The target is LiaR, a transcriptional regulatory protein from an unclassified Chloroflexota bacterium, or possibly one domain of it.

Target sequence: MALASSPAPFYTGDMISVLIVDEHEPVRQALEACLAATGDVQVVKSTGRYAQAVESARALLPDVILLETKTPDGLATLAALRAAAPHSAIIVLTSYPDSREEEAVLAAGAVAYVLKTLDTQALIQAIRSAPEAGLPDADPLEKEMTPKEGAVRG

The binder is a nanobody, numbered sequentially along its chain.

Starting sequence: QVQLVESGGGSVQAGGSLRLSCAASGYTSSIYTMGWFRQAPGKEREGVAALRVSDGDTYYADSVKGRFTVSLDNAKNTVYLQMNSLKPEDTALYYCAAIYPRPRGGRGGRTKYYWGQGTQVTVSA

In silico complex, binder last:
Amino acid sequence: MALASSPAPFYTGDMISVLIVDEHEPVRQALEACLAATGDVQVVKSTGRYAQAVESARALLPDVILLETKTPDGLATLAALRAAAPHSAIIVLTSYPDSREEEAVLAAGAVAYVLKTLDTQALIQAIRSAPEAGLPDADPLEKEMTPKEGAVRG
Amino acid sequence: QVQLVESGGGSVQAGGSLRLSCAASGYTSSIYTMGWFRQAPGKEREGVAALRVSDGDTYYADSVKGRFTVSLDNAKNTVYLQMNSLKPEDTALYYCAAIYPRPRGGRGGRTKYYWGQGTQVTVSA
Repeated sequence: MALASSPAPFYTGDMISVLIVDEHEPVRQALEACLAATGDVQVVKSTGRYAQAVESARALLPDVILLETKTPDGLATLAALRAAAPHSAIIVLTSYPDSREEEAVLAAGAVAYVLKTLDTQALIQAIRSAPEAGLPDADPLEKEMTPKEGAVRG
Repeated sequence: QVQLVESGGGSVQAGGSLRLSCAASGYTSSIYTMGWFRQAPGKEREGVAALRVSDGDTYYADSVKGRFTVSLDNAKNTVYLQMNSLKPEDTALYYCAAIYPRPRGGRGGRTKYYWGQGTQVTVSA
């Protein structure tokens, strides 16, 4: 019997893809469980190593990246993720709010700053909204992203 | 309507080599990234290597760096994965993917992943 799990050409645009970046394994496991319960969010990778996060973002092109920045390399990692996966929305998910941190991560290009709590509704709403957040109307970069392929110039 | 046809899988002893091929057709807009993913039994699908079509920039998972090489033949619309120095832990079903990132400019949407049927790679000790 052919394995039915070998998909024919297959489209998976119904799920919001998420990459989790947090050095604490229990946090990653809790987030994976929480997001799996939603039915519309798929964690495609979870890692505690920031170099691995940047590579994964470049390869997987996730819709959303959840990033903890309360580490010495947090802001540098945010910048590297933006460069590697410019189409991904970055949500900073923090253990405790800090207005200087919030200002810094938003200035560096995060689309949201969300507190880790046992009530995950705010996080889930942020994930569901993030693909549309921070996307301005027409700018030169967007025209680059929608070239007329197969047009006369091809 | 994107169609991906993989080939080149098989069984090999540790230390051996295989080359996977993925021919793409049926697309109406240029594919942004061609990638290789794999899934071993009981594990999550993971990205292995990817190539951005516009400039040939490549990405590799840590576990395969230095051993695997992804390349593109534009004339045949075919992406290859050269796998050298294979290890038993490389055993998996390997999928080719055509990836379109979510659009920018406020039109909403999700990254679109189009998958082939997969080709089995088995590496024995």

The site centers on the target's helix from E55 to L60 and the following loop through D63, with I16, H87 and P131 also taking part. All structures and outcomes here come from computation, with nothing measured in an assay. Each variant is built on, and compared with, the best design so far, called the baseline.

Could T111->Y, in CDR3, cost the binder some of its grip?

Prediction: Yes, the grip loosens. T111 hydrogen-bonds to the target's L61 backbone and to D63. With tyrosine, no reliable pose emerges. Its hydroxyl sits at the end of a bulky ring, probably too far out to replace threonine's. The baseline stays.

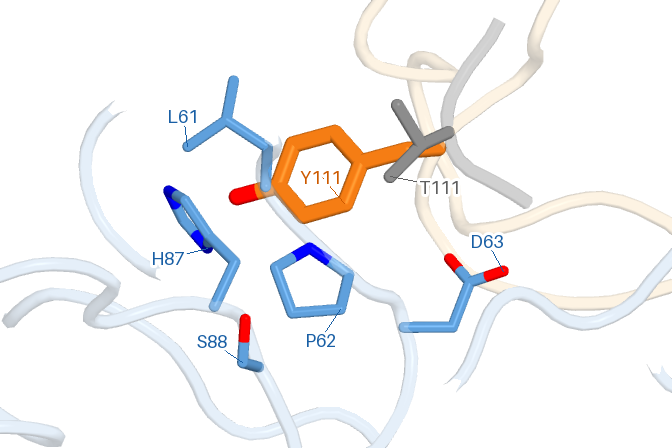
T111->Y, with the old side chain gray, the new one orange, and target residues including L61 and D63 blue. These views use one predicted model apiece and draw its polar contacts as dashes; the text follows the consensus of the predictions, so the two can differ.

Do R104->G and Y113->D, both in CDR3, leave the target more firmly bound?

Prediction: No, less firmly, so both are dropped. R104 rests against the target's H87, and Y113 hydrogen-bonds to the backbone of L60 and L61. The variant cannot be placed with confidence. Glycine has no side chain to pack and aspartate lacks tyrosine's reach, so either could be responsible.

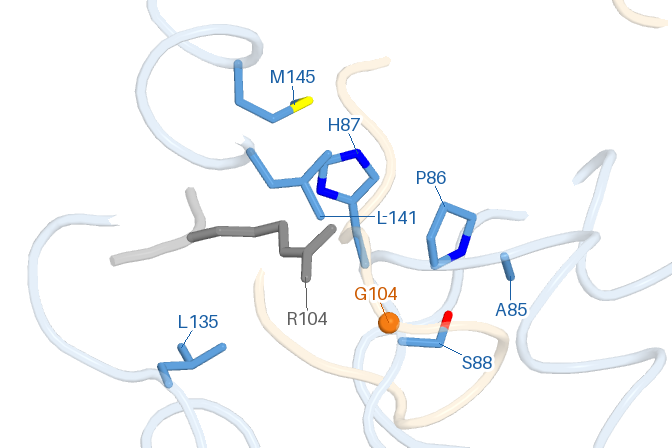
R104->G laid onto the earlier pose, near the target's P86, H87 and L135.

Does pairing G105->R with G106->R in CDR3 affect binding?

Prediction: It seems to: binding improves, and this becomes the baseline. The glycines only graze the target, both at E142 and G105 also at L135, and neither arginine makes a lasting contact. The pose shifts, however, and the binder's Y59 now packs against the target's A59. Replacing flexible glycines may restrain the loop, though neither mutation can be credited alone.

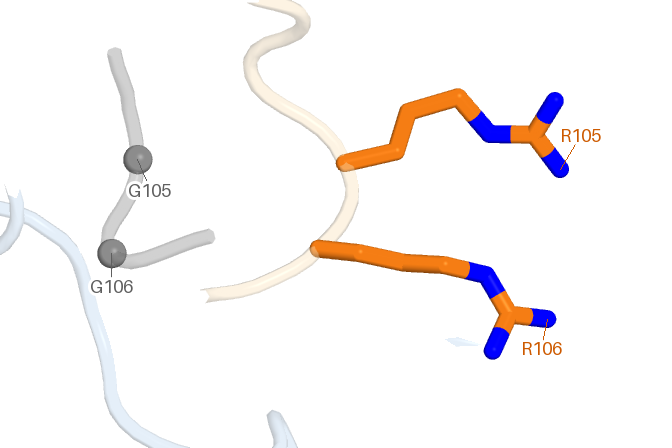
G105->R and G106->R, with the old binder laid onto the new pose and no target residue close enough to draw.

Does the variant with R102->E and T111->K in CDR3 bind more tightly or more loosely?

Prediction: Far more loosely, and the baseline stands. R102 packs against the target's P131 and hydrogen-bonds to its backbone, while T111 holds L61 and D63. No dependable pose remains. Glutamate cannot donate a hydrogen bond as arginine does, and lysine lacks threonine's close-set hydroxyl, so both are suspects.

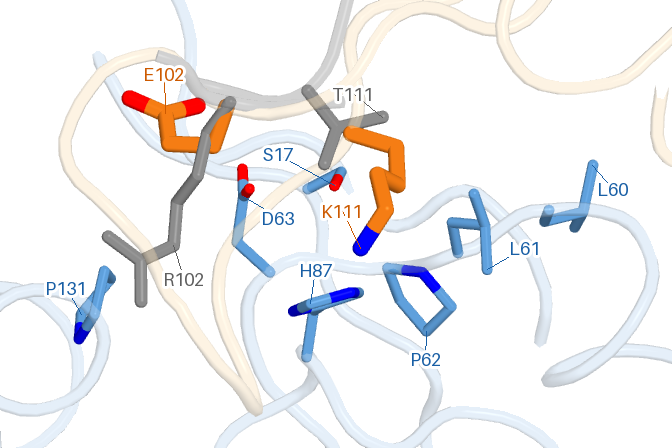
R102->E and T111->K laid onto the earlier pose, near the target's L61, D63, H87 and P131.

Might Y32->I, in CDR1, be expected to bind more poorly?

Prediction: Yes, much poorer binding is expected. Y32 lies against the target's L61, and with isoleucine the binder's placement becomes uncertain. Hydrophobicity alone seems insufficient beside this leucine, where a flat ring may fit better than a branched chain. Tyrosine stays.

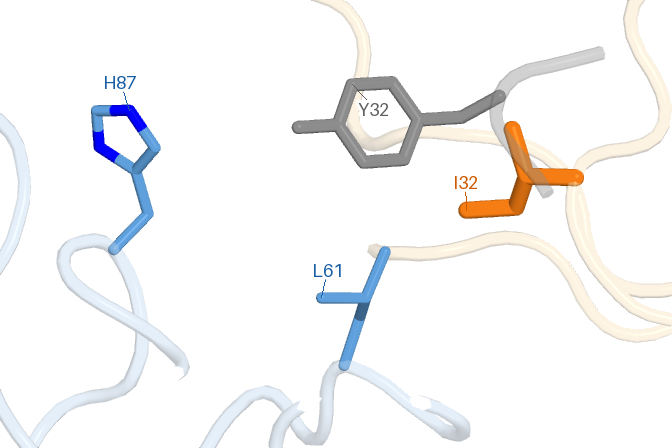
Y32->I beside the target's L61 and H87.

Could D57->G in CDR2, together with R107->S in CDR3, weaken the grip?

Prediction: Yes, it loosens greatly, and neither is kept. D57 brushes the target's R58, and R107 packs against E132. The variant has no convincing pose. Each mutation removes a charge opposite to its target neighbor's, which may matter, but their effects cannot be separated.

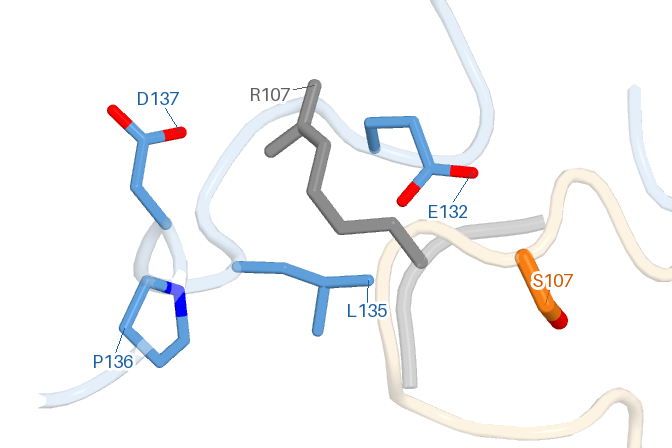
R107->S laid onto the earlier pose, near the target's E132, L135 and D137.

Does Y32->H, in CDR1, leave the target more firmly bound?

Prediction: Yes, far more firmly, giving a new baseline. Histidine packs against the target's L61 as tyrosine does, but the pose shifts. The binder's F37 gains packing with V44, while its D62 and the backbone of its Y60 engage Q52. In exchange, R102 stops packing against P131, and the hydrogen bonds from the T111 side chain to D63 and from Y113 to S17 disappear. A smaller flat ring may preserve the L61 contact while letting the framework settle closer.

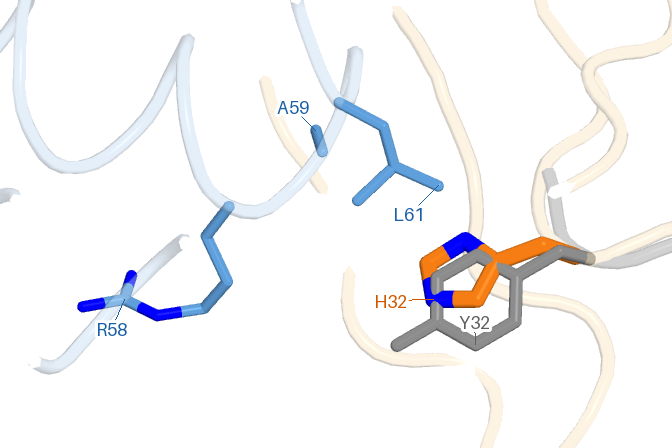
Y32->H near the target's R58, A59 and L61, with the old binder laid onto the new pose.

Do R106->A and Y113->K, both in CDR3, change how the binder binds?

Prediction: They seem to: binding weakens sharply, so the baseline holds. R106 only skims the target's L135, whereas Y113 packs against S17 and V44 and hydrogen-bonds to the L60 backbone. No trustworthy pose is found. Losing the tyrosine is the more obvious explanation, but an indirect role for R106 remains possible.

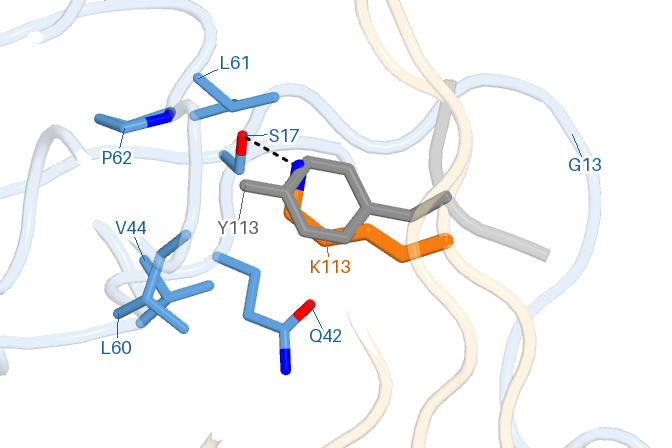
Y113->K among the target's S17, V44, L60 and L61.

Is binding tighter or looser with R105->G in CDR3?

Prediction: Neither; it is about the same, and arginine stays. Neither residue has a steady partner on the target. This hints that position 106 matters more in the earlier double-arginine gain, although the baseline has changed since.

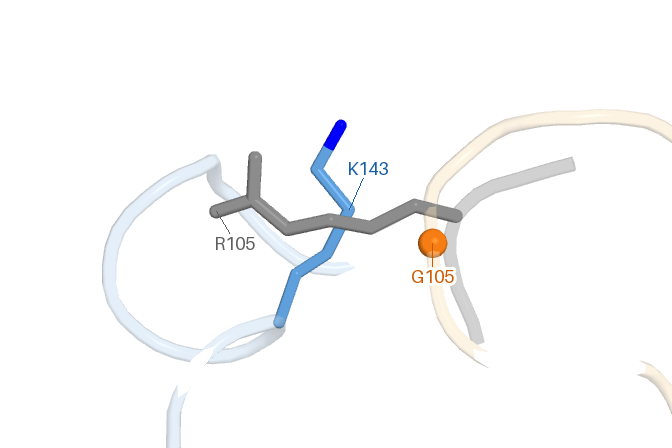
R105->G near the target's K143.

Might S29->T, in CDR1, make for poorer binding?

Prediction: No; binding should be similar. Neither serine nor threonine touches the target consistently, so the extra methyl group probably has nothing to act on. The baseline is unchanged.

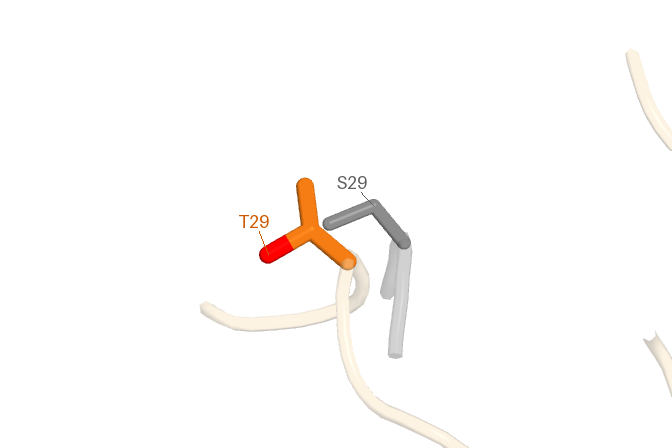
S29->T, with no target residue close enough to draw.

Could T111->V, in CDR3, cost the binder some grip?

Prediction: Yes, a great deal, and threonine stays. Valine still packs against the target's L61 and keeps the hydrogen bond from its own backbone to D63, but the side-chain bond to the L61 backbone is gone. Because valine is nearly threonine's shape, with a methyl replacing the hydroxyl, that hydrogen bond appears crucial. This also fits the tyrosine and lysine results.

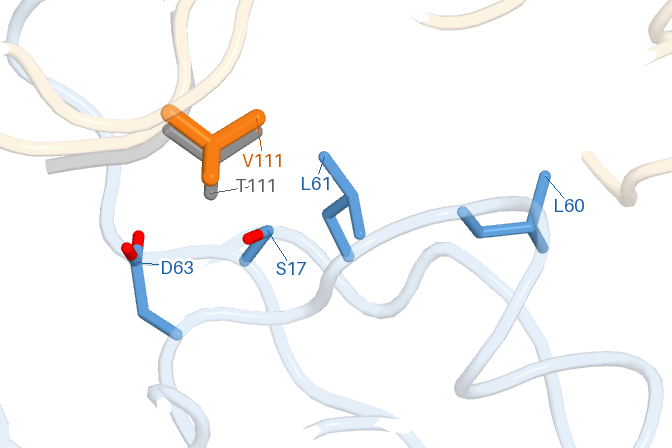
T111->V beside the target's S17, L60, L61 and D63.

Do V53->P in CDR2 and R105->Y in CDR3 give a firmer hold on the target?

Prediction: Yes, a firmer one, and both enter the baseline. Neither position makes a stable target contact before or after, so contacts do not explain the gain. Proline may stiffen CDR2, or tyrosine may alter how CDR3 sits.

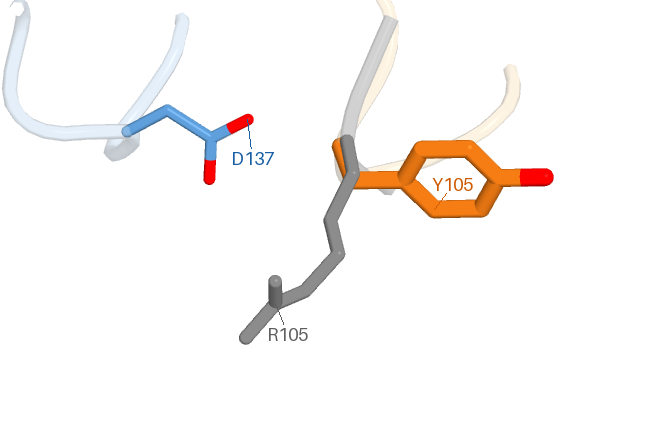
R105->Y near the target's D137.

Does combining R52->K in CDR2 with P101->Y in CDR3 affect binding?

Prediction: It seems to: binding becomes much weaker, and both are discarded. The binder's R52 just reaches the target's R58, and P101 grazes L61. The variant's pose is too uncertain to read. Such light contacts explain little, so a change in loop shape is plausible, though either mutation could cause it.

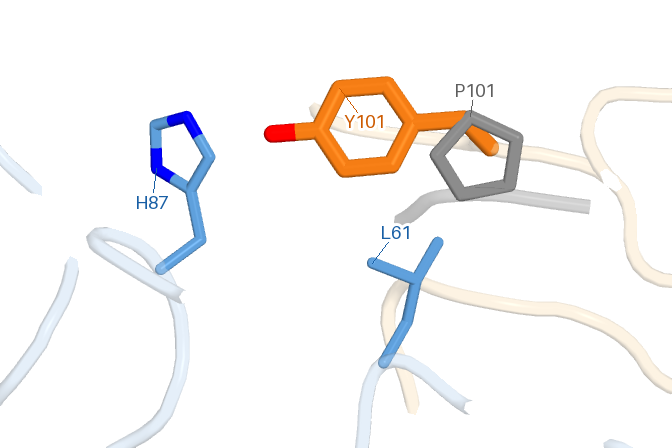
P101->Y laid onto the earlier pose, near the target's L61 and H87.

Does the CDR3 variant R110->Q bind more tightly or more loosely?

Prediction: Much more loosely, so arginine remains. R110 packs against the target's I16, D63 and P131, while glutamine keeps only D63. Elsewhere, the binder loses F37's packing with L60, E46's salt bridge to K45 and D62's backbone hydrogen bond to Q52, and its K65 approaches the like-charged R49. Arginine's length, and perhaps its charge beside D63, appears to steady the wider interface.

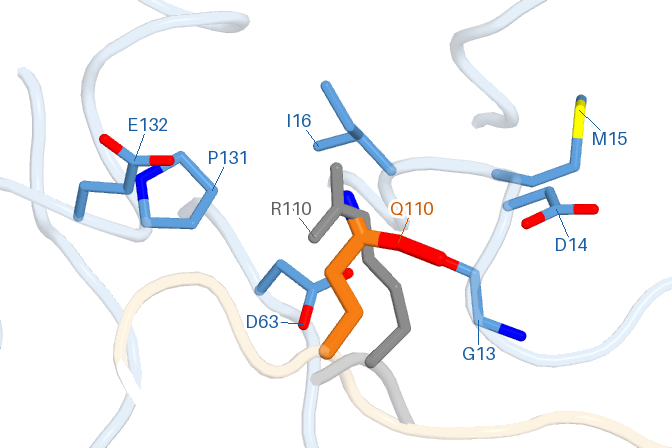
R110->Q among the target's I16, D63, P131 and E132.

Might T33->A in CDR1, with R104->H in CDR3, be expected to bind more poorly?

Prediction: No; binding should be similar, and the baseline stays. A33 loses threonine's hydrogen bond to the target's A59 backbone, and H104 gives up arginine's packing against H87. The binder's Y113 and W115 also lose hydrogen bonds to the stretch from F10 to T12. Meanwhile, H32 gains bonds to the backbone of R58 and A59, which may compensate.

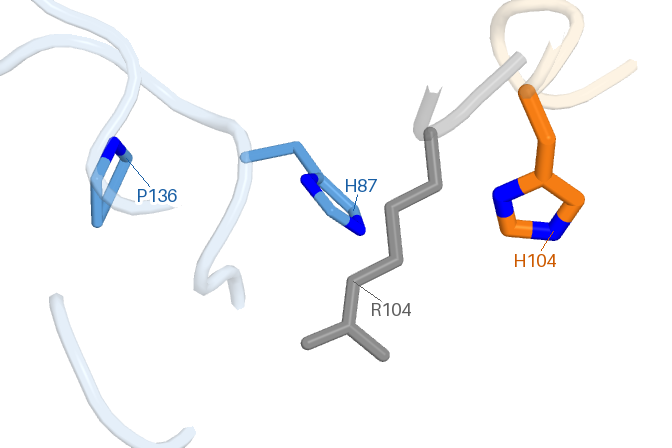
R104->H near the target's H87 and P136.

Could P101->R, in CDR3, loosen the binder's grip?

Prediction: Yes, it loosens markedly, and proline is retained. Both residues make only glancing contact with the target's L61, so contacts do not account for the loss. Proline's ring restricts the backbone and may hold CDR3 in shape, which would also fit the result with tyrosine here.

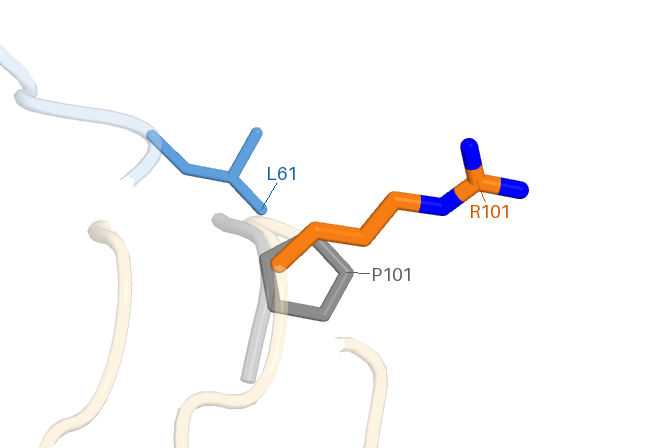
P101->R near the target's L61, with the old binder laid onto the new pose.

The best design overall carries Y32->H, V53->P, G105->Y and G106->R. It is predicted to bind far better than the starting nanobody, with a confidently modelled interface.

Final sequence: QVQLVESGGGSVQAGGSLRLSCAASGYTSSIHTMGWFRQAPGKEREGVAALRPSDGDTYYADSVKGRFTVSLDNAKNTVYLQMNSLKPEDTALYYCAAIYPRPRYRRGGRTKYYWGQGTQVTVSA

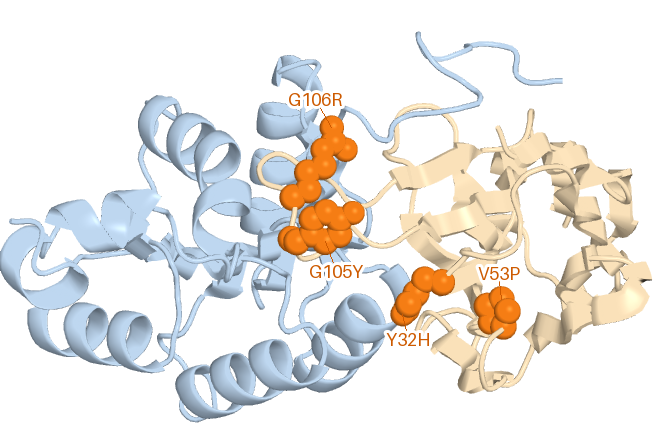
The final complex, with the target pale blue, the binder pale orange, and side chains that differ from the start as orange spheres.

For this target, the predictions favor a binder that engages L60, L61 and D63 closely. That means a small flat ring, histidine, at binder position 32, threonine's hydroxyl at 111, arginine's long side chain at 110, and proline at 101, probably for loop shape. Tyrosine at 113 and arginine at 102 also look worth keeping, though they are only changed in pairs. Around this core, the modelled framework adds F37 against the target's V44 and L60, W115 against F10 and T12, and salt bridges to K45, R49 and E55.

Positions 29 and 105 appear more tolerant, and P53, Y105 and R106 come from favorable pairs without clear contacts to explain them. The predictions argue against isoleucine at 32, glutamine at 110, arginine at 101, and anything at 111 that removes or displaces the hydroxyl, even a residue as similar as valine.